# Mutating a nanobody against a Streptomyces DNA ligase family protein

The target is an ATP-dependent DNA ligase family profile domain-containing protein from Streptomyces.

Target sequence: MKLDGHRMIMWRTGDGVRLQARSGRYVTAAWGDLALASYHHLPAGTVLDGKAVIATEDGRISFEAAQARAASSPTRAHRLAAQRPAHYIAFDALQLPSGNVRPRPYTERRAALLNLLAELPANTPIQAVSATTDRDTAFTWYNTLHKHGCLRTTAVSRKERGG

Starting nanobody, numbered sequentially rather than by an antibody scheme: QVQLVESGGGLVQAGGSLRLSCTASGRTSSLNDMAWFRQAPGKEREFLATVSLSDGSTYYMDSVKGRFTISRDKGKNTVYLQMDSLKPEDTAVYYCTAIEITDYAEFYWGQGTQVTVSS

Computed backbone of the complex, before any changes:
């Protein structure tokens, strides 16, 4: 499944958060809403791989909004975050409080990711990617979450599948 | 360097109210948000609520939504936590934090203020 968004590594350290694009560049200032969510909801020592996504007012995932956020000055990015908050859709867990899990099989890392995120409140802007690769299913899931702010419908129901 | 001073804690009966305050001082122009956390004896630290210092927008954990209100004093780096309908389960040390976001989102912490809710 491909989601229209910005690929980034989410590092939740002991005293803070770092967001890093696949290029290696730090993008934390553009995604302050996700940095706050990471610090508030994830245990220290967690490193996730995923994408930042932004929905428009009609609930569709917008690559253009994500690009506009990523290209913005810190001040403009903060205003954009208030208007259209980002969600982080995690594909993988690279590190957990117990240690680096990159060497483990993907199925084990996926299971750990799902267990980690299952403890979070339903409206948390950090969620696991659905096991379904259907684009329409991903749109429906984001539209439901964004419009109502309370339910994670498809990502939770797919936790028994790997990769 | 940022220093945070909390006040307003104390002993209150169940069903009562308290208002906590926190003032940030020092190098405050780069702060983005201020927030409240708490830690009950034997439990992990729990995030409660945050407020943006730029536009006043707020976010609350479900556990306190409707009972607690975070607010700020415009033009000052002071935030408040109004706590209503207090329960014994709200007994904890309450911590103010300030958040600075550059390449790294860094959290500064106050010393904490004790809130004790008796039945």
């Amino acid at each position: 499944m491909k989601l229209d968004g910005h690929r980034m590594i989410m590092w939740r350290t002991g005293d803070g958060v770092r967001l890093q694009a696949r290029s290696g560049r730090y993008v934390t200032a553009a995604w302050g809403d996700l940095a706050l969510a990471s610090y508030h909801h994830l245990p220290a020592g967690t490193v996730l791989d995923g994408k930042a996504v932004i929905a428009t007012e009609d609930g569709r995932i917008s690559f253009e909004a994500a690009q506009a956020r990523a290209a913005s000055s810190p001040t403009r990015a903060h205003r954009l975050a208030a208007q259209r908050p980002a969600h982080y859709i995690a594909f993988d867990a690279l590190q957990l409080p117990s240690g680096n899990v990159r060497p483990r099989p993907y199925t084990e890392r996926r299971a750990a990711l799902l267990n980690l995120l299952a403890e979070l409140p339903a409206n948390t802007p950090i969620q696991a990617v659905s096991a379904t690769t259907d684009r329409d299913t991903a749109f429906t899931w984001y539209n439901t979450l964004h419009k109502h702010g309370c339910l994670r419908t498809t990502a939770v129901s797919r936790k028994e599948r790997g990769g | 360097q940022v220093q945070l001073v909390e006040s307003g804690g104390g002993l209150v009966q169940a069903g009562g109210s308290l208002r906590l305050s926190c003032t940030a001082s020092g190098r405050t122009s780069s702060l983005n948000d201020m927030a409240w956390f708490r830690q009950a004896p034997g439990k992990e630290r729990e995030f409660l609520a945050t407020v943006s210092l730029s536009d006043g927008s707020t976010y609350y954990m479900d556990s306190v939504k409707g009972r607690f209100t975070i607010s700020r004093d415009k033009g000052k780096n002071t935030v408040y936590l109004q706590m209503d309908s207090l329960k014994p389960e709200d007994t904890a040390v309450y911590y103010c934090t300030a958040i600075e976001i550059t390449d790294y989102a860094e959290f500064y912490w106050g010393q904490g203020t004790q809130v004790t809710v008796s039945s």

Every structure and binding outcome here is a prediction, with no experimental measurement behind it.

## Trial 1: Y104G

The binder's Tyr104, in CDR3, hydrogen-bonds to target Thr13, Asp15 and the Gly16 backbone, and lies along Gly16, Val17 and Arg18. Is Y104G likely to strengthen binding?

No, it probably weakens it, and the starting design remains the running best. The mutant cannot be placed confidently on the target. Glycine has neither ring nor hydroxyl, so it presumably gives up both packing and hydrogen bonds.

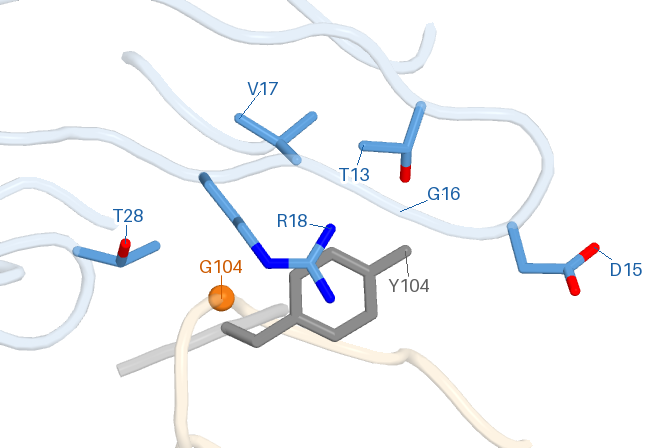
Y104G with target Thr13, Asp15, Gly16, Val17 and Arg18, showing the old side chain in gray, the new in orange and target residues in blue. Only one of the repeated predictions is pictured each time, with dashes for its possible hydrogen bonds; the text follows the consensus of the predictions, so the two can differ.

## Trial 2: D33F and A105I

Binder Asp33, in CDR1, grazes target Leu36 and His78, while Ala105 in CDR3 rests against target Val17 and pairs with its backbone. After D33F and A105I, would you expect the binder to attach better?

No, it is predicted to attach less well, and both mutations are dropped. No reliable pose emerges. Either larger side chain might crowd the interface, but their effects cannot be separated.

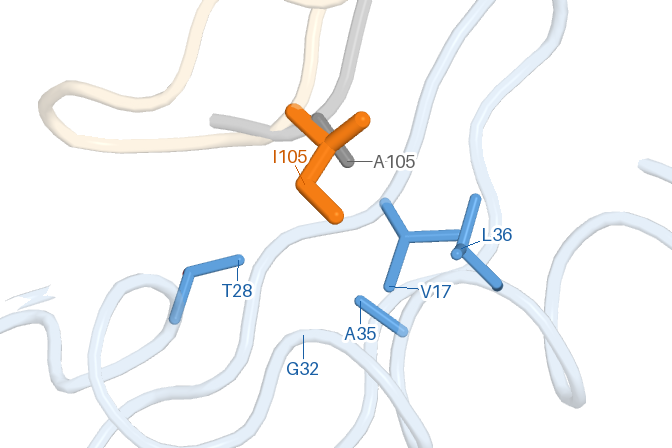
A105I with target Val17, Thr28, Gly32, Ala35 and Leu36.

## Trial 3: D33V

Binder Asp33 still holds its charge just within reach of target Leu36 and His78. Does D33V raise binding?

It does, by a large predicted margin, and this becomes the running best. Val33 packs against target His78 and the pose shifts. In CDR2, Ser52 now packs against that histidine too, while Ser54 hydrogen-bonds to target Thr75 and Asp55 rests against it. A compact nonpolar group probably suits this helix better than a carboxylate, which is costly to take out of water.

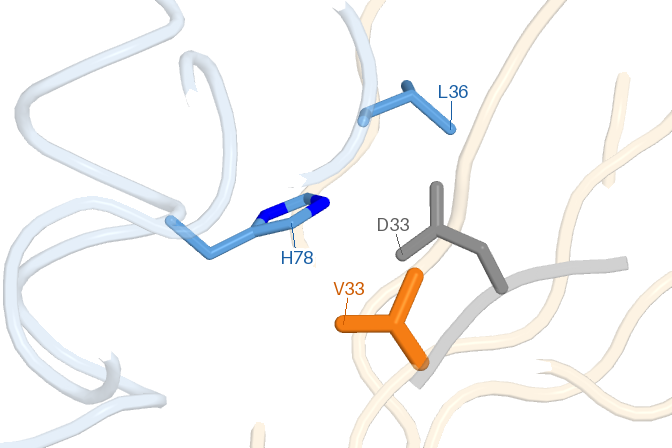
D33V with target Leu36 and His78.

## Trial 4: A105N

Binder Ala105 shares a backbone hydrogen bond with Val17, on a target strand. Is A105N likely to strengthen binding?

No, it probably weakens it greatly, so alanine stays. The model finds no convincing placement. Backbone pairing may leave little room for a side chain here, which would also fit the earlier loss involving isoleucine.

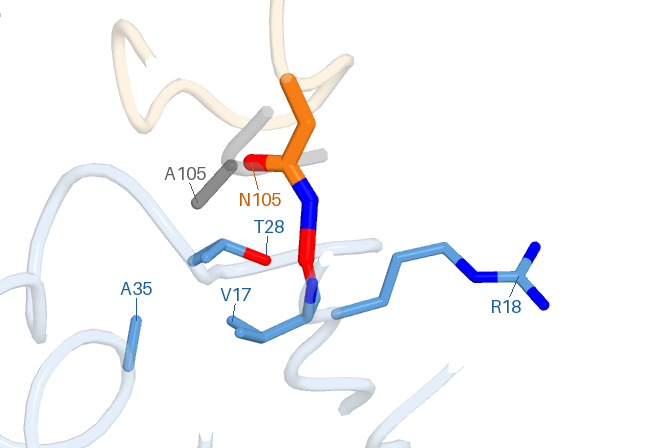
A105N with target Val17, Arg18, Thr28 and Ala35.

## Trial 5: M34A and S57T

Binder Met34, in CDR1, has no lasting contact with the target, and Ser57 in CDR2 hydrogen-bonds to target His78. With M34A and S57T, does the binder attach better than before?

Yes, it is predicted to attach better, and both mutations join the running best. Ala34 also lacks a steady contact. Thr57 trades the hydrogen bond for packing against target Arg79, and binder Tyr59 reaches target Pro85. CDR2 may sit more snugly, though neither mutation can take the credit alone.

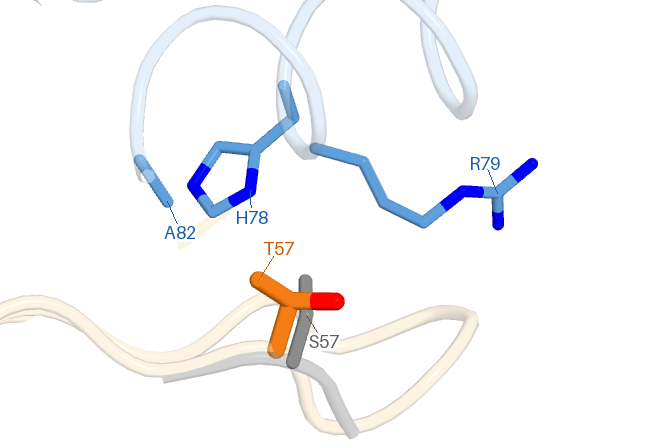
S57T with target His78, Arg79 and Ala82.

## Trial 6: V51Y and T102W

Binder Val51, in CDR2, only brushes target His78, and Thr102 in CDR3 pairs its backbone with that of target Ala29. Do V51Y and T102W raise binding?

They don't; they lower predicted binding, and neither is kept. Trp102 retains the backbone bond, while Tyr51 finds no stable partner. The pose shifts, and binder Phe37, Tyr59 and Ile101 lose their packing against target Leu36, Pro85 and Ala29, respectively. Bulk at either position may push the binder out of alignment.

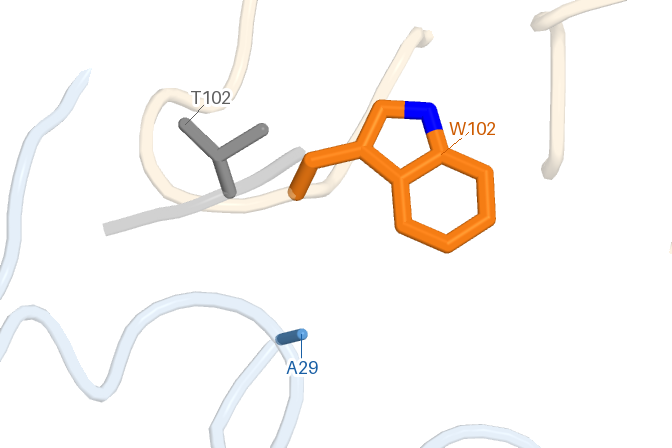
T102W with target Ala29.

## Trial 7: S54A

Binder Ser54 hydrogen-bonds to Thr75, on a target helix. Is S54A likely to strengthen binding?

No, it is probably neutral, and the running best keeps serine. Ala54 merely skims the threonine. The lost bond seems to be worth little, perhaps because water can replace it.

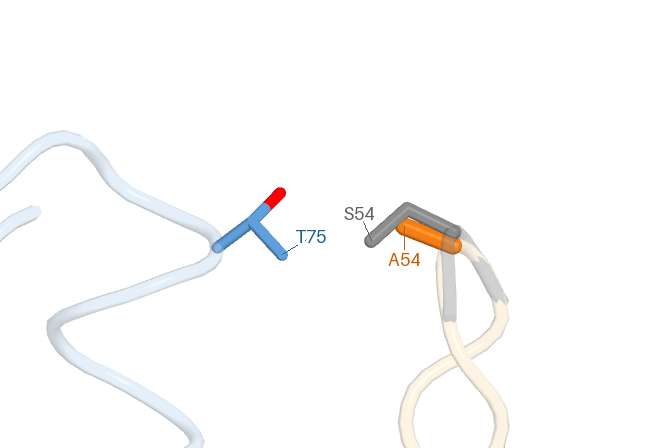
S54A with target Thr75.

## Trial 8: D103I

Binder Asp103, in CDR3, leans on target Tyr26, and its backbone hydrogen-bonds to target Thr28. After D103I, does the binder attach better?

No, it is predicted to attach far less well, so aspartate stays. There is no trustworthy pose to inspect. One possibility is that isoleucine, bulky and branched close to the backbone, disturbs the shape this loop needs.

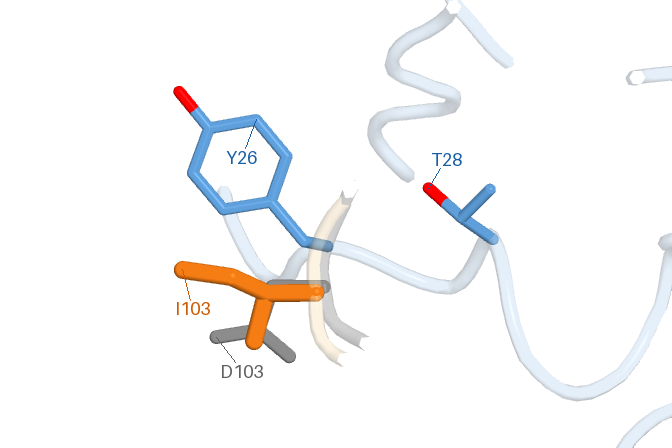
D103I with target Tyr26 and Thr28.

## Trial 9: T102G

Binder Thr102 meets target Ala29 backbone to backbone. Does T102G raise binding?

It doesn't; predicted binding is flat, and threonine is retained. Gly102 makes the same hydrogen bond, which suggests that the main chain does the work at this position.

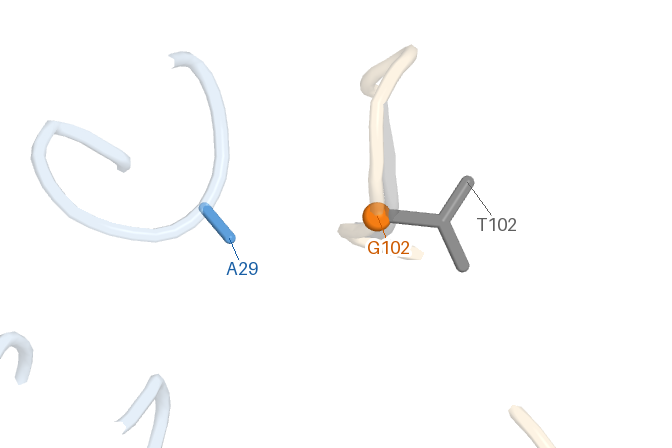
T102G with target Ala29.

## Trial 10: E106R

Binder Glu106, in CDR3, sits near target Asp15, and both are negatively charged. Is E106R likely to strengthen binding?

Yes, the prediction is stronger binding, and the mutation enters the running best. Arg106 forms a salt bridge with target Asp15, and binder Tyr104 gains packing against the same aspartate, although binder Ser54 loses its bond to target Thr75. Turning repulsion into attraction is the likely cause.

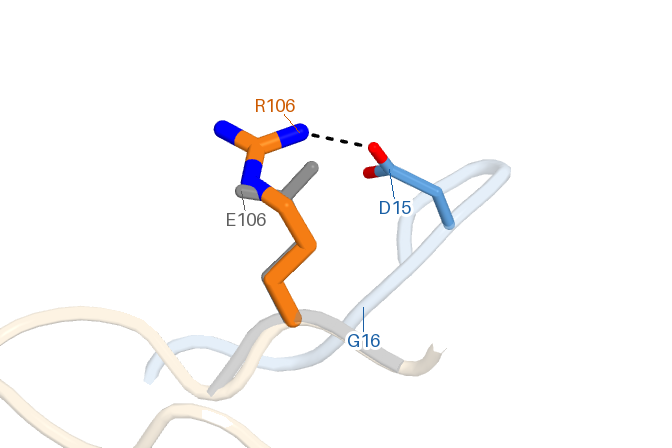
E106R with target Asp15 and Gly16.

## Trial 11: T58S and D103G

Binder Thr58, in CDR2, lightly touches target Ala82, while binder Asp103 contacts target Tyr26 and Thr28. After T58S and D103G, can you say whether the binder attaches better?

It is predicted to attach about as before, and neither mutation is carried forward. Ser58 grazes target His78 and Ala82. Gly103 keeps the backbone bond to target Thr28 but gives up the packing against Tyr26. Binder Ser54 regains target Thr75, and binder Tyr59 leaves target Pro85. Unless the mutations offset each other, the Asp103 side chain is dispensable, and the trouble with isoleucine probably lies in its shape.

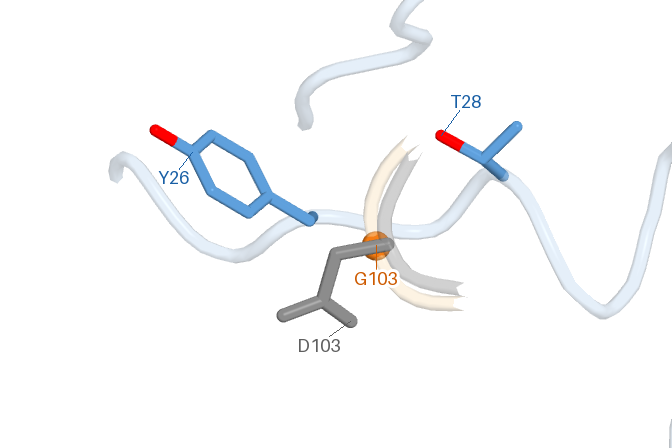
D103G with target Tyr26 and Thr28.

## Trial 12: D55T

In the running best, Asp55 of CDR2 forms a salt bridge with target Arg79. Does D55T raise binding?

It doesn't; it lowers predicted binding sharply and is discarded. Thr55 makes only glancing contact with target Thr75 and Arg79. A neutral hydroxyl cannot balance the arginine's charge, so the salt bridge appears to be an important anchor.

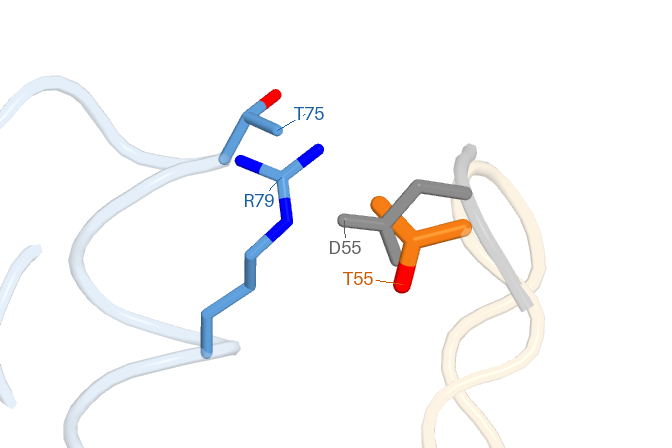
D55T with target Thr75 and Arg79.

## Trial 13: F107Y

Binder Phe107, in CDR3, nestles against target Gly16, Leu36 and Tyr39, and pairs with the backbone of target Asp15. Is F107Y likely to strengthen binding?

No, it probably weakens it a great deal, so phenylalanine stays. Tyr107 keeps these contacts except the packing against Gly16. Binder Phe47 moves from target Leu36 to His40, binder Ile99 picks up Leu36, and binder Tyr59 loses target Ala82 and Pro85. The added hydroxyl may fit poorly in a tight, largely nonpolar site.

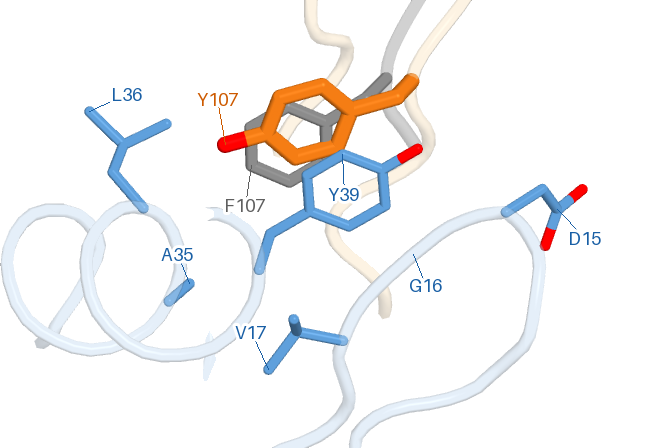
F107Y with target Asp15, Gly16, Leu36 and Tyr39.

## Trial 14: A35T

The binder's Ala35, in CDR1, just reaches target Leu36. With A35T, does the binder attach better?

No, it is predicted to attach much less well, and the running best is unchanged. Thr35 touches the leucine just as faintly, so the contacts do not explain the loss.

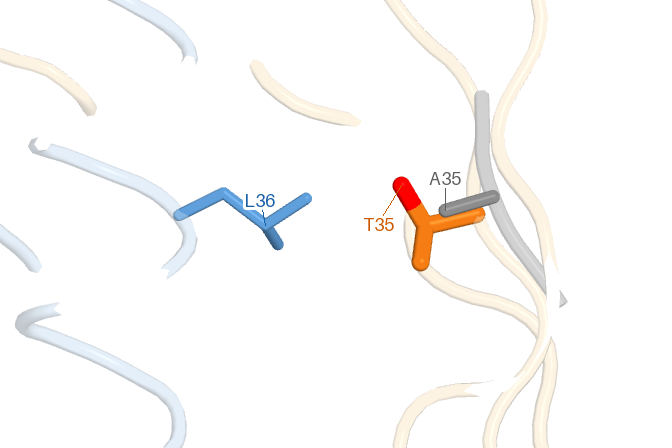
A35T with target Leu36.

## Trial 15: F107H

Return to binder Phe107, with its ring against target Gly16, Leu36 and Tyr39. Does F107H raise binding?

It doesn't; predicted binding falls steeply, and the mutation is dropped. His107 keeps the backbone bond to target Asp15 and the packing against Tyr39, but loses Gly16 and Leu36. Binder Tyr59 also loses target Pro85. Both histidine and tyrosine are more polar than phenylalanine, suggesting that this site needs a ring that is nonpolar as well as closely fitted.

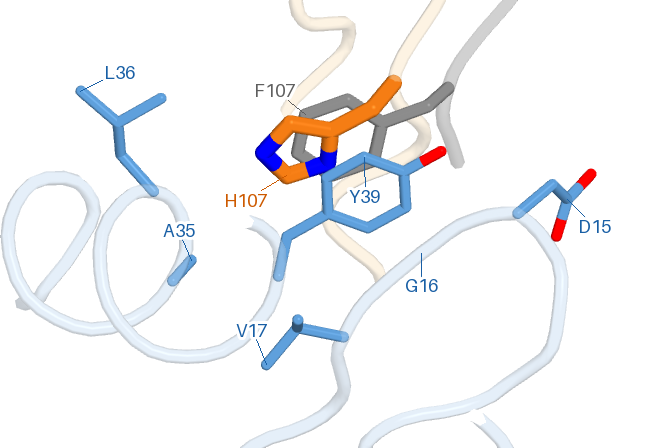
F107H with target Asp15, Gly16, Leu36 and Tyr39.

## What does this target want from a binder?

The best design overall carries D33V, M34A, S57T and E106R. It is predicted to bind far better than the starting design, and its interface is modelled with confidence.

Final sequence: QVQLVESGGGLVQAGGSLRLSCTASGRTSSLNVAAWFRQAPGKEREFLATVSLSDGTTYYMDSVKGRFTISRDKGKNTVYLQMDSLKPEDTAVYYCTAIEITDYARFYWGQGTQVTVSS

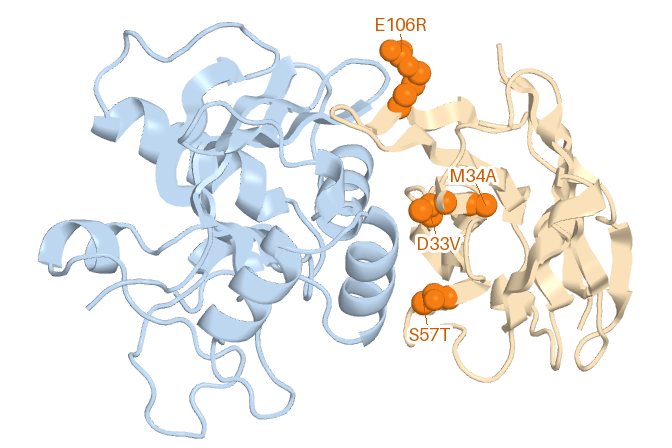
The final complex, with the target in pale blue, the binder in pale orange and side chains that differ from the start as orange spheres.

The predictions favor a CDR3 whose backbone hydrogen-bonds to target Asp15, Val17, Thr28 and Ala29. On that loop they favor tyrosine at 104 for packing and hydrogen bonds, a small alanine at 105, a positive charge at 106 facing target Asp15, and phenylalanine at 107. The binder's framework aromatics Phe37, Phe47 and Trp109 cover target His40, Leu36 and Tyr39, though no trial tests them.

Along the target helix bearing His78 and Arg79, the predictions favor a compact hydrophobic residue at binder position 33 and a negative charge at 55. Binder Ala34 and Thr57 are supported only as a pair. The side chains at binder positions 54, 102 and probably 103 can be trimmed at little predicted cost.

The predictions argue against stripping binder Tyr104, neutralizing Asp55, enlarging Ala35 or Ala105, placing isoleucine at 103, adding large aromatics at 51 and 102 together, or making the ring at 107 more polar.